A leucine on a loop of the target, a bacterial ferrous iron transporter FeoA domain-containing protein, sits among framework and CDR3 side chains of the starting nanobody. The structures here are models, so every effect on binding is a prediction too.

Target sequence: MGKIEAAFHKRLKECPDQTVRLLVRVTGDISQATTRLTELGATVLRSFTLTDTVAVTCSGSTAAALLQEPWVQAIEEDRQVFTQSNGAENQGSSQGGKHDRNQDRVCTG

Starting nanobody: QVQLVESGGGSVQAGGSLRLSCAASGYTSNIFAMAWFRQAPGKGDERVAVIFIATGTTNYADSVKGRFTISQDNAKNTVYLQMNSLKPEDTALYYCASESILGDGSVEVNWGQGTQVTVSS

The two are predicted to dock like this:
Amino acid sequence: MGKIEAAFHKRLKECPDQTVRLLVRVTGDISQATTRLTELGATVLRSFTLTDTVAVTCSGSTAAALLQEPWVQAIEEDRQVFTQSNGAENQGSSQGGKHDRNQDRVCTG
Amino acid sequence: QVQLVESGGGSVQAGGSLRLSCAASGYTSNIFAMAWFRQAPGKGDERVAVIFIATGTTNYADSVKGRFTISQDNAKNTVYLQMNSLKPEDTALYYCASESILGDGSVEVNWGQGTQVTVSS
């Protein structure tokens, strides 16, 4: 109980294909946890060995499936956004975002 | 680079209380989590308590649940460990640690020097 905040869990269920950024708190060996996360379809970004936490990206459906794993103690959305690619300020490019309409309103955070 | 300085250690009788402080300085805006560890003579290190800075979420070792409380003062970049109902087996060097996310995305762990807690029966 309490593995995930209720509003976030609802969003994962509503948006199973949405890529989400997670902090996953794990029990046991963190190296084994990172291997299992990769096998389950997550991309491991970094490990916090002091606090047994793994930062990943994955689909909403993968995030929800992690709740069934006994070695997953908790998951939460990773809100620590760093602009790591800001060295190139060529973001004025107007790629045709209008033609690539997303599923909008249901899957907005 | 984060520097950690502990304070508040000392001697106390069993049943007593102490409050430890860990003040962080340097690049503290990137701190992801802070933790308290302890090392008793002849024993390995034990992670006593953890706090995740952004959410305030906490976690405790079973040996201290219900007796110890970790908390934070974001304005001072300081975490505290309130230790109540102290027992002689809580005697240890207590030290804090931090995990920070650096600009390149890597994780840096920093350790304090520690503060001694002695609980006499």
């Amino acid at each position: 109980m309490g593995k995930i905040e209720a509003a976030f869990h609802k969003r994962l269920k509503e948006c199973p294909d949405q890529t989400v950024r997670l902090l996953v708190r794990v029990t046991g060996d963190i190296s084994q946890a990172t291997t299992r996360l990769t096998e389950l379809g997550a991309t491991v970004l970094r490990s916090f060995t002091l606090t047994d936490t793994v930062a990943v990206t994955c689909s909403g459906s993968t995030a929800a499936a992690l709740l069934q794993e006994p070695w997953v103690q908790a998951i939460e959305e990773d809100r620590q956004v760093f602009t790591q690619s800001n060295g190139a300020e060529n973001q004025g490019s107007s790629q045709g975002g209008k033609h690539d309409r997303n599923q909008d309103r249901v899957c907005t955070g | 680079q984060v520097q950690l300085v502990e304070s508040g250690g000392g001697s106390v009788q069993a049943g007593g209380s102490l409050r430890l402080s860990c003040a962080a300085s340097g690049y503290t805006s990137n701190i992801f989590a802070m933790a308290w560890f302890r090392q008793a003579p002849g024993k390995g290190d034990e992670r006593v308590a953890v706090i995740f800075i952004a959410t305030g979420t906490t976690n405790y070792a079973d040996s201290v649940k219900g007796r110890f409380t970790i908390s934070q003062d974001n304005a001072k970049n300081t975490v505290y460990l309130q230790m109540n109902s102290l027992k002689p087996e809580d005697t240890a060097l207590y030290y804090c640690a931090s995990e920070s996310i650096l600009g390149d995305g890597s994780v840096e762990v920093n350790w304090g020097q520690g503060t001694q807690v002695t609980v006499s029966s």

Numbering is sequential along each chain and follows no antibody scheme. The leucine is the target's Leu50, surrounded by the binder's Phe37, Ala97, Glu99 and Trp111. The binder's Arg47 hydrogen-bonds to its backbone and forms a salt bridge with the target's Asp52. Each mutant is made from the running best, at first the starting nanobody, and substitutions always refer to the binder.

V50Q replaces a CDR2 valine that rests against the target's Thr51. Carrying it, the binder is predicted to improve in binding, and this mutant becomes the running best. Gln50 keeps the contact, while the binder's Phe52 shifts from Thr51 to the target's Leu23, Thr53 and Glu76. A longer, polar side chain may suit the threonine and help CDR2 settle.

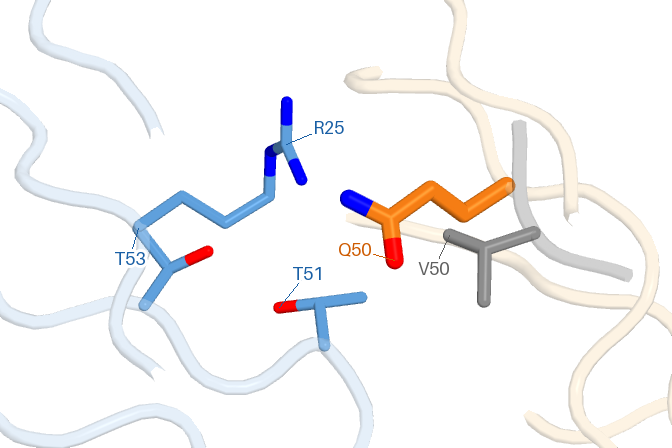
V50Q near the target's Arg25, Thr51 and Thr53, with the old side chain gray, the new one orange and target residues blue. These views use one predicted model apiece and draw its polar contacts as dashes; the text counts only contacts that most of the models share.

T57D+V109T changes Thr57 in CDR2, which hydrogen-bonds to the target's Glu76, and Val109 in CDR3, which grazes its Leu50. My guess is that the pair greatly weakens binding. Asp57 gains a salt bridge to the target's Arg25 but lies close to the equally negative Glu76. Thr109 has no lasting contact, and the binder's Phe52 slips back to Thr51. Charge repulsion is a plausible cause, though either substitution could contribute.

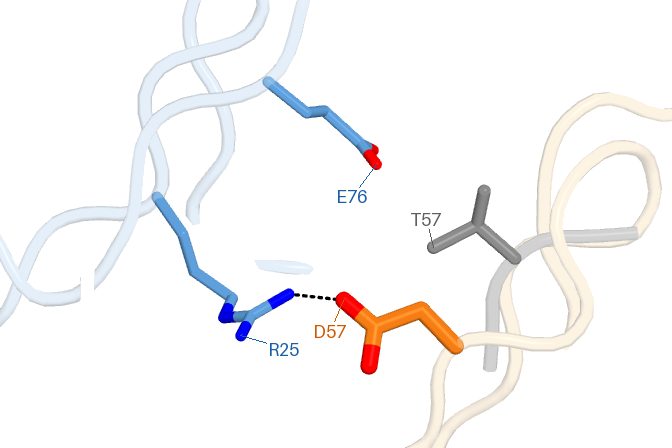
T57D with the target's Arg25 and Glu76.

E99N alters the CDR3 glutamate that lies against the target's Phe48 and Leu50 and hydrogen-bonds to Thr51 and the backbone of Thr49 and Leu50. Carrying it, the binder is probably far weaker than the running best. The model finds no reliable placement for it. A shorter, neutral amide presumably cannot replace a carboxylate that accepts hydrogen bonds along the loop.

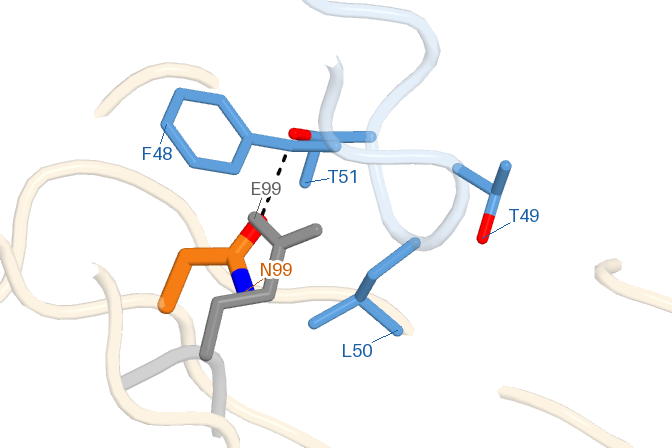
E99N with the target's Phe48, Thr49, Leu50 and Thr51.

Q50V+A54R restores the valine beside the target's Thr51 and replaces CDR2's Ala54, which touches its Gln80. The binder's predicted grip is thereby loosened a great deal. Arg54 lies against the target's Phe82 without forming a salt bridge, and the binder's Phe52 leaves Leu23 and Glu76 for Thr51. Undoing V50Q likely explains part of the loss, leaving the arginine's share unclear.

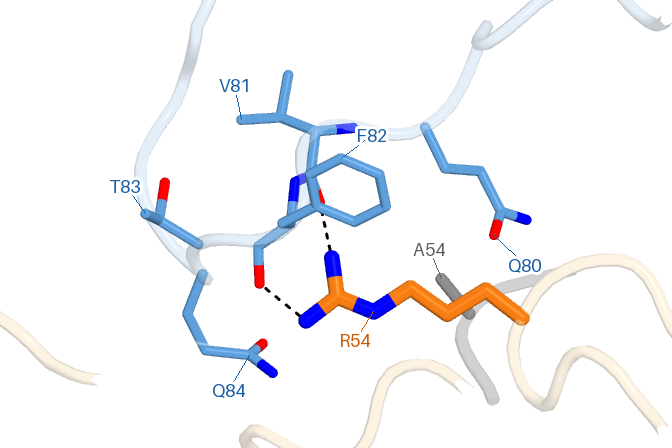
A54R with the target's stretch from Gln80 to Gln84.

E99F puts an aromatic ring in place of the glutamate bonded to the target's Leu50 loop. If tested, it should come out far behind the running best. The model cannot settle on a binding position. Although the target's Phe48 and Leu50 are hydrophobic, the loop's backbone apparently needs a polar partner here.

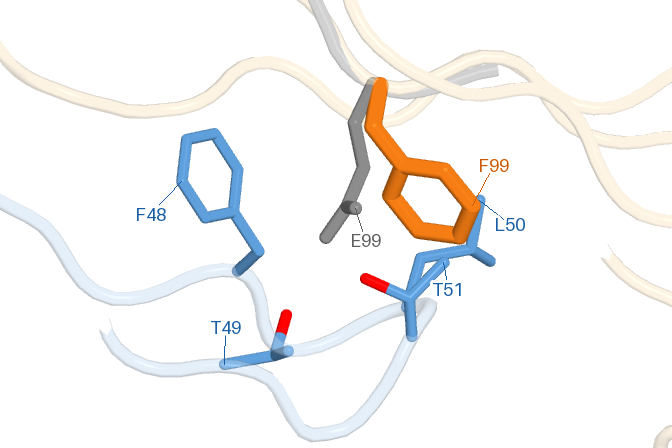
E99F, laid onto the earlier design's pose, with the target's Phe48 through Thr51.

E99Y+V107F changes the same glutamate along with CDR3's Val107, which rests on the target's Arg46 and Phe48. The predicted consequence is severely weakened binding. Again no dependable complex emerges. Losing the carboxylate could be enough to explain this, so little can be said about Phe107.

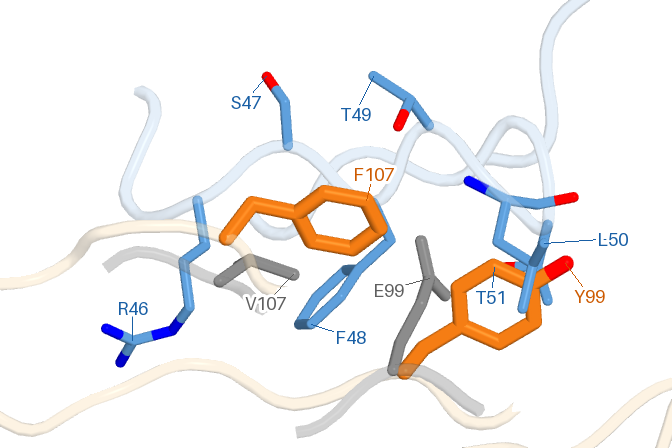
E99Y+V107F, laid onto the earlier design's pose, with the target's Arg46 through Thr51.

F52I+G103I replaces Phe52, which sits against the target's Leu23, Thr53 and Glu76, and Gly103, a CDR3 residue without a stable contact. Carrying both, the binder is computed to bind better, and this mutant becomes the running best. Ile52 only brushes Leu23 and Glu76, Ile103 has no regular partner, and the binder's Thr55 now leans on Glu76. The contacts explain little. A smaller residue at 52 might ease CDR2's fit, or isoleucine at 103 might restrain CDR3.

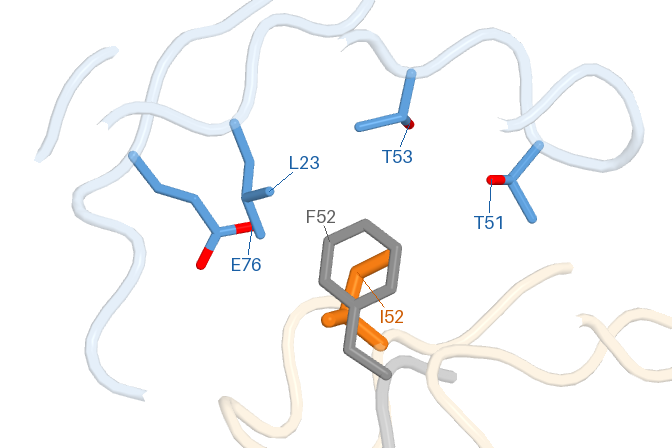
F52I with the target's Leu23, Thr51, Thr53 and Glu76.

N59K+I101R changes CDR2's Asn59, hydrogen-bonded to the target's Arg25, and CDR3's Ile101, which lies on its Arg46 and Phe48. I expect the pair to weaken binding sharply. Lys59 hydrogen-bonds to the target's Gln73 but sits near Arg25. Arg101 keeps the isoleucine's contacts and pairs with the target's Asp78, yet approaches its Arg21. Repulsion from these target arginines probably outweighs the new bonds.

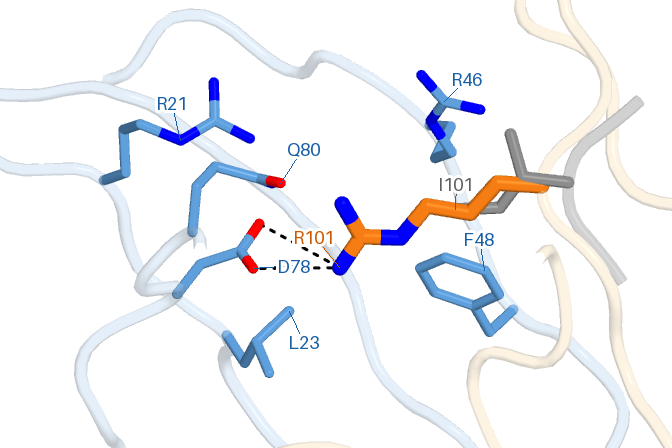
I101R with the target's Arg21, Leu23, Arg46, Phe48, Asp78 and Gln80.

T57K+N59R replaces the neutral residues that hydrogen-bond to the target's Glu76 and Arg25, respectively. Carrying both, the binder is probably much weaker than the running best. Lys57 forms a salt bridge with Glu76, but Arg59 puts a positive charge against Arg25, and the binder's Thr55 loses its hold on Glu76. With opposite charges so close together on the target, neutral hydrogen-bonding partners seem to fit best.

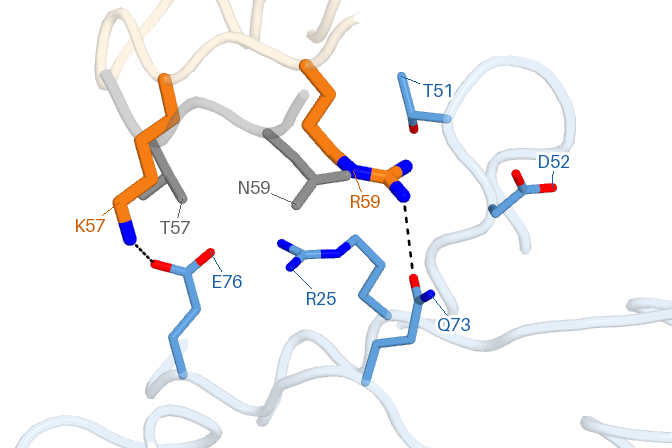
T57K+N59R with the target's Arg25, Thr51, Asp52, Gln73 and Glu76.

T55S+E99D trims Thr55, which touches and hydrogen-bonds to the target's Glu76, and shortens the glutamate at its Leu50 loop. The binder's modelled grip stays about as it was, and the running best is retained. Ser55 still bonds to Glu76. Asp99 keeps its contacts with the target's Phe48 and Leu50 and its bond to Thr51, though the backbone bonds lapse. Since asparagine is of similar size and fares far worse in the models, the negative charge seems to matter more than length.

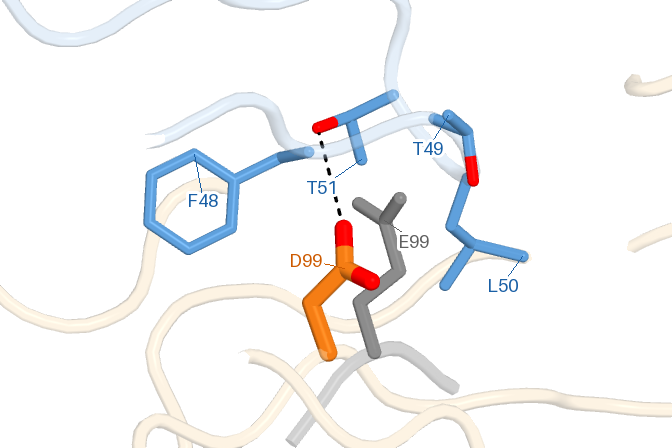
E99D with the target's Phe48 through Thr51.

A33G removes a CDR1 methyl group that just reaches the target's Thr51. If tested, it should come out roughly level with the running best, so it is not kept. Gly33 lightly touches the target's Leu50 and Thr51, and small gains and losses appear elsewhere. The methyl apparently contributes little.

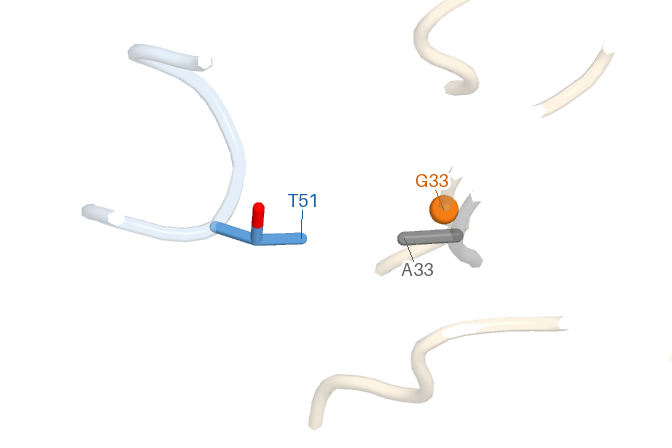
A33G with the target's Thr51.

S98M+E99T changes CDR3's Ser98, in faint contact with the target's Leu50, and the loop-binding glutamate next to it. The expected consequence is greatly weakened binding. The model gives no trustworthy arrangement of the two proteins. Threonine is another uncharged residue at 99, which may account for this whatever the methionine does.

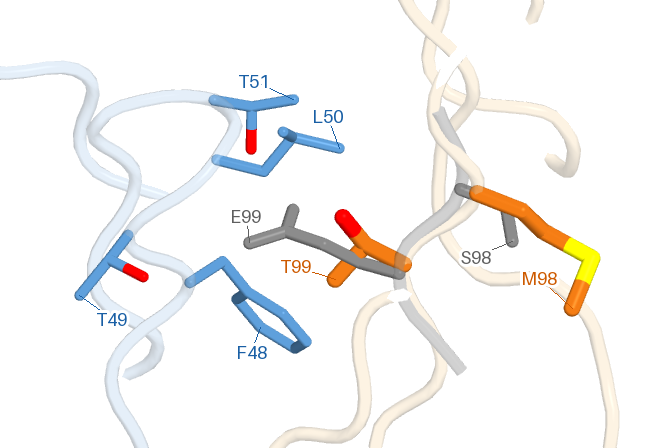
S98M+E99T, laid onto the earlier design's pose, with the target's Phe48 through Thr51.

S98G+V107Y alters that serine at the edge of the target's Leu50 and the valine lying on its Arg46 and Phe48. Carrying the pair, the binder is essentially unchanged in predicted binding, and neither substitution is adopted. Gly98 still skims Leu50. Tyr107 gives up Arg46, keeps Phe48, and hydrogen-bonds to the target's Thr49 and the loop backbone, while the binder's Val109 loses Leu50. These changes may cancel, and a ring at 107 appears tolerable with Glu99 in place.

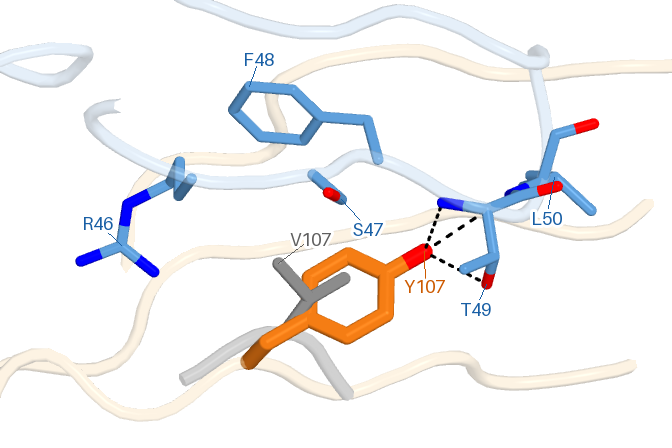
V107Y with the target's Arg46 through Leu50.

S98T adds a methyl group to the serine that grazes the target's Leu50. My guess is that it leaves binding about the same, and the running best stands. Thr98 makes the same marginal contact, suggesting that small residues are interchangeable here.

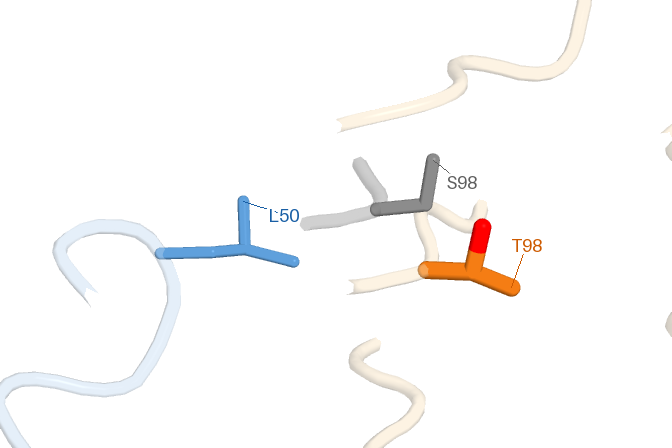
S98T with the target's Leu50.

E99D+I101Y shortens the loop-binding glutamate and replaces the isoleucine on the target's Arg46 and Phe48. Carrying both, the binder is probably far weaker than the running best. Asp99 stays bonded to the loop, while Tyr101 keeps Phe48 but trades Arg46 for a hydrogen bond to the target's Gln80. Because aspartate is tolerated alongside T55S, suspicion falls on the tyrosine, which may fit this surface less well than a compact aliphatic residue.

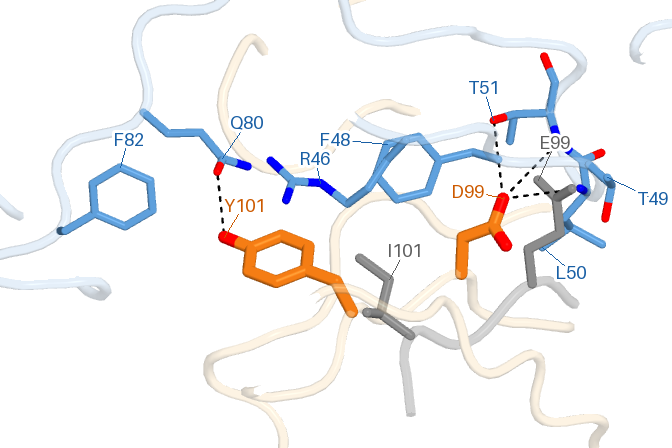
E99D+I101Y with the target's Arg46, Phe48 through Thr51, Gln80 and Phe82.

A54K+V109I replaces Ala54, which by now has no consistent target contact, and Val109, which rests on the target's Leu50. The binder's predicted grip is thereby tightened, and this mutant becomes the running best. Lys54 forms a salt bridge with the target's Asp78, a pairing that Arg54 does not make in its mutant. Ile109 stays on Leu50 with a larger hydrophobic side chain. Either or both could supply the gain.

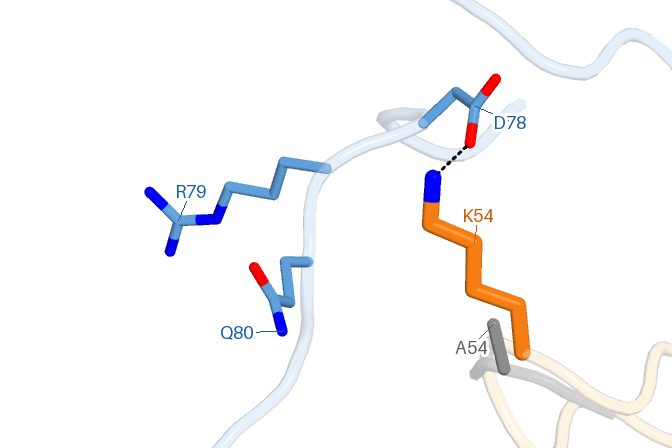
A54K with the target's Asp78, Arg79 and Gln80.

A33L+T55N enlarges the alanine that just reaches the target's Thr51 and replaces the threonine bonded to its Glu76. If tested, it should come out far behind the running best. Leu33 presses on the target's Phe48 and Thr51, and the binder's Gln50 loses a hydrogen bond to the Thr51 backbone. Asn55 still bonds to Glu76 but no longer lies snugly against it. Crowding by the leucine is plausible, though the two effects cannot be separated.

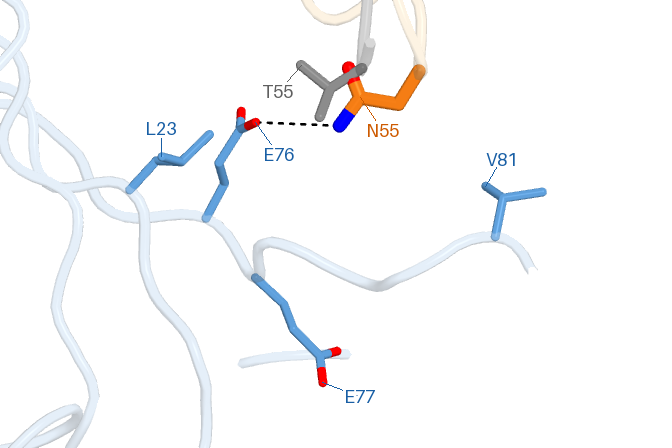
T55N with the target's Leu23, Glu76, Glu77 and Val81.

The best design overall carries V50Q+F52I+A54K+G103I+V109I. It is predicted to bind far better than the starting nanobody, with a confidently modelled interface.

Final nanobody: QVQLVESGGGSVQAGGSLRLSCAASGYTSNIFAMAWFRQAPGKGDERVAQIIIKTGTTNYADSVKGRFTISQDNAKNTVYLQMNSLKPEDTALYYCASESILIDGSVEINWGQGTQVTVSS

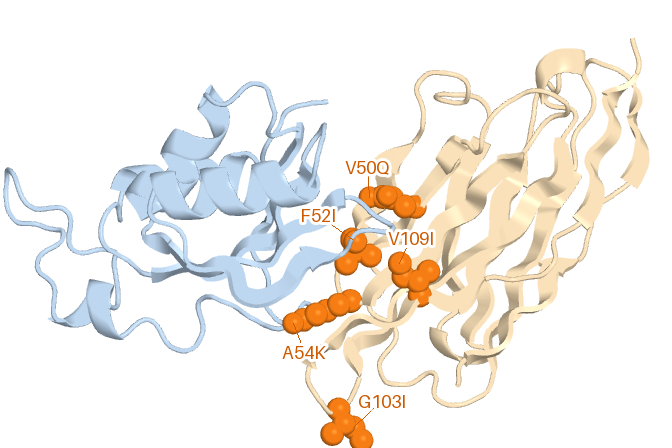
The final complex, with the target pale blue, the binder pale orange and side chains that differ from the start as orange spheres.

Above all, the predictions favor a carboxylate at binder position 99, facing the target's loop from Thr49 to Thr51. Around it, they favor covering the target's Leu50 with the binder's Phe37, Ala97, Ile109 and Trp111, and its Arg46 and Phe48 with hydrophobic side chains such as Ile101 and Val107. The binder's Arg47 and Gln50 add hydrogen bonds to the loop backbone.

In CDR2, the favored design has isoleucine at 52, neutral hydrogen-bonding residues at 55, 57 and 59 for the target's Glu76 and Arg25, and lysine at 54 for its Asp78. The models argue most clearly against uncharged residues at 99. Less certainly, because the evidence comes from paired substitutions, they also disfavor charges at 57 or 59, arginine or tyrosine at 101, and bulk at 33.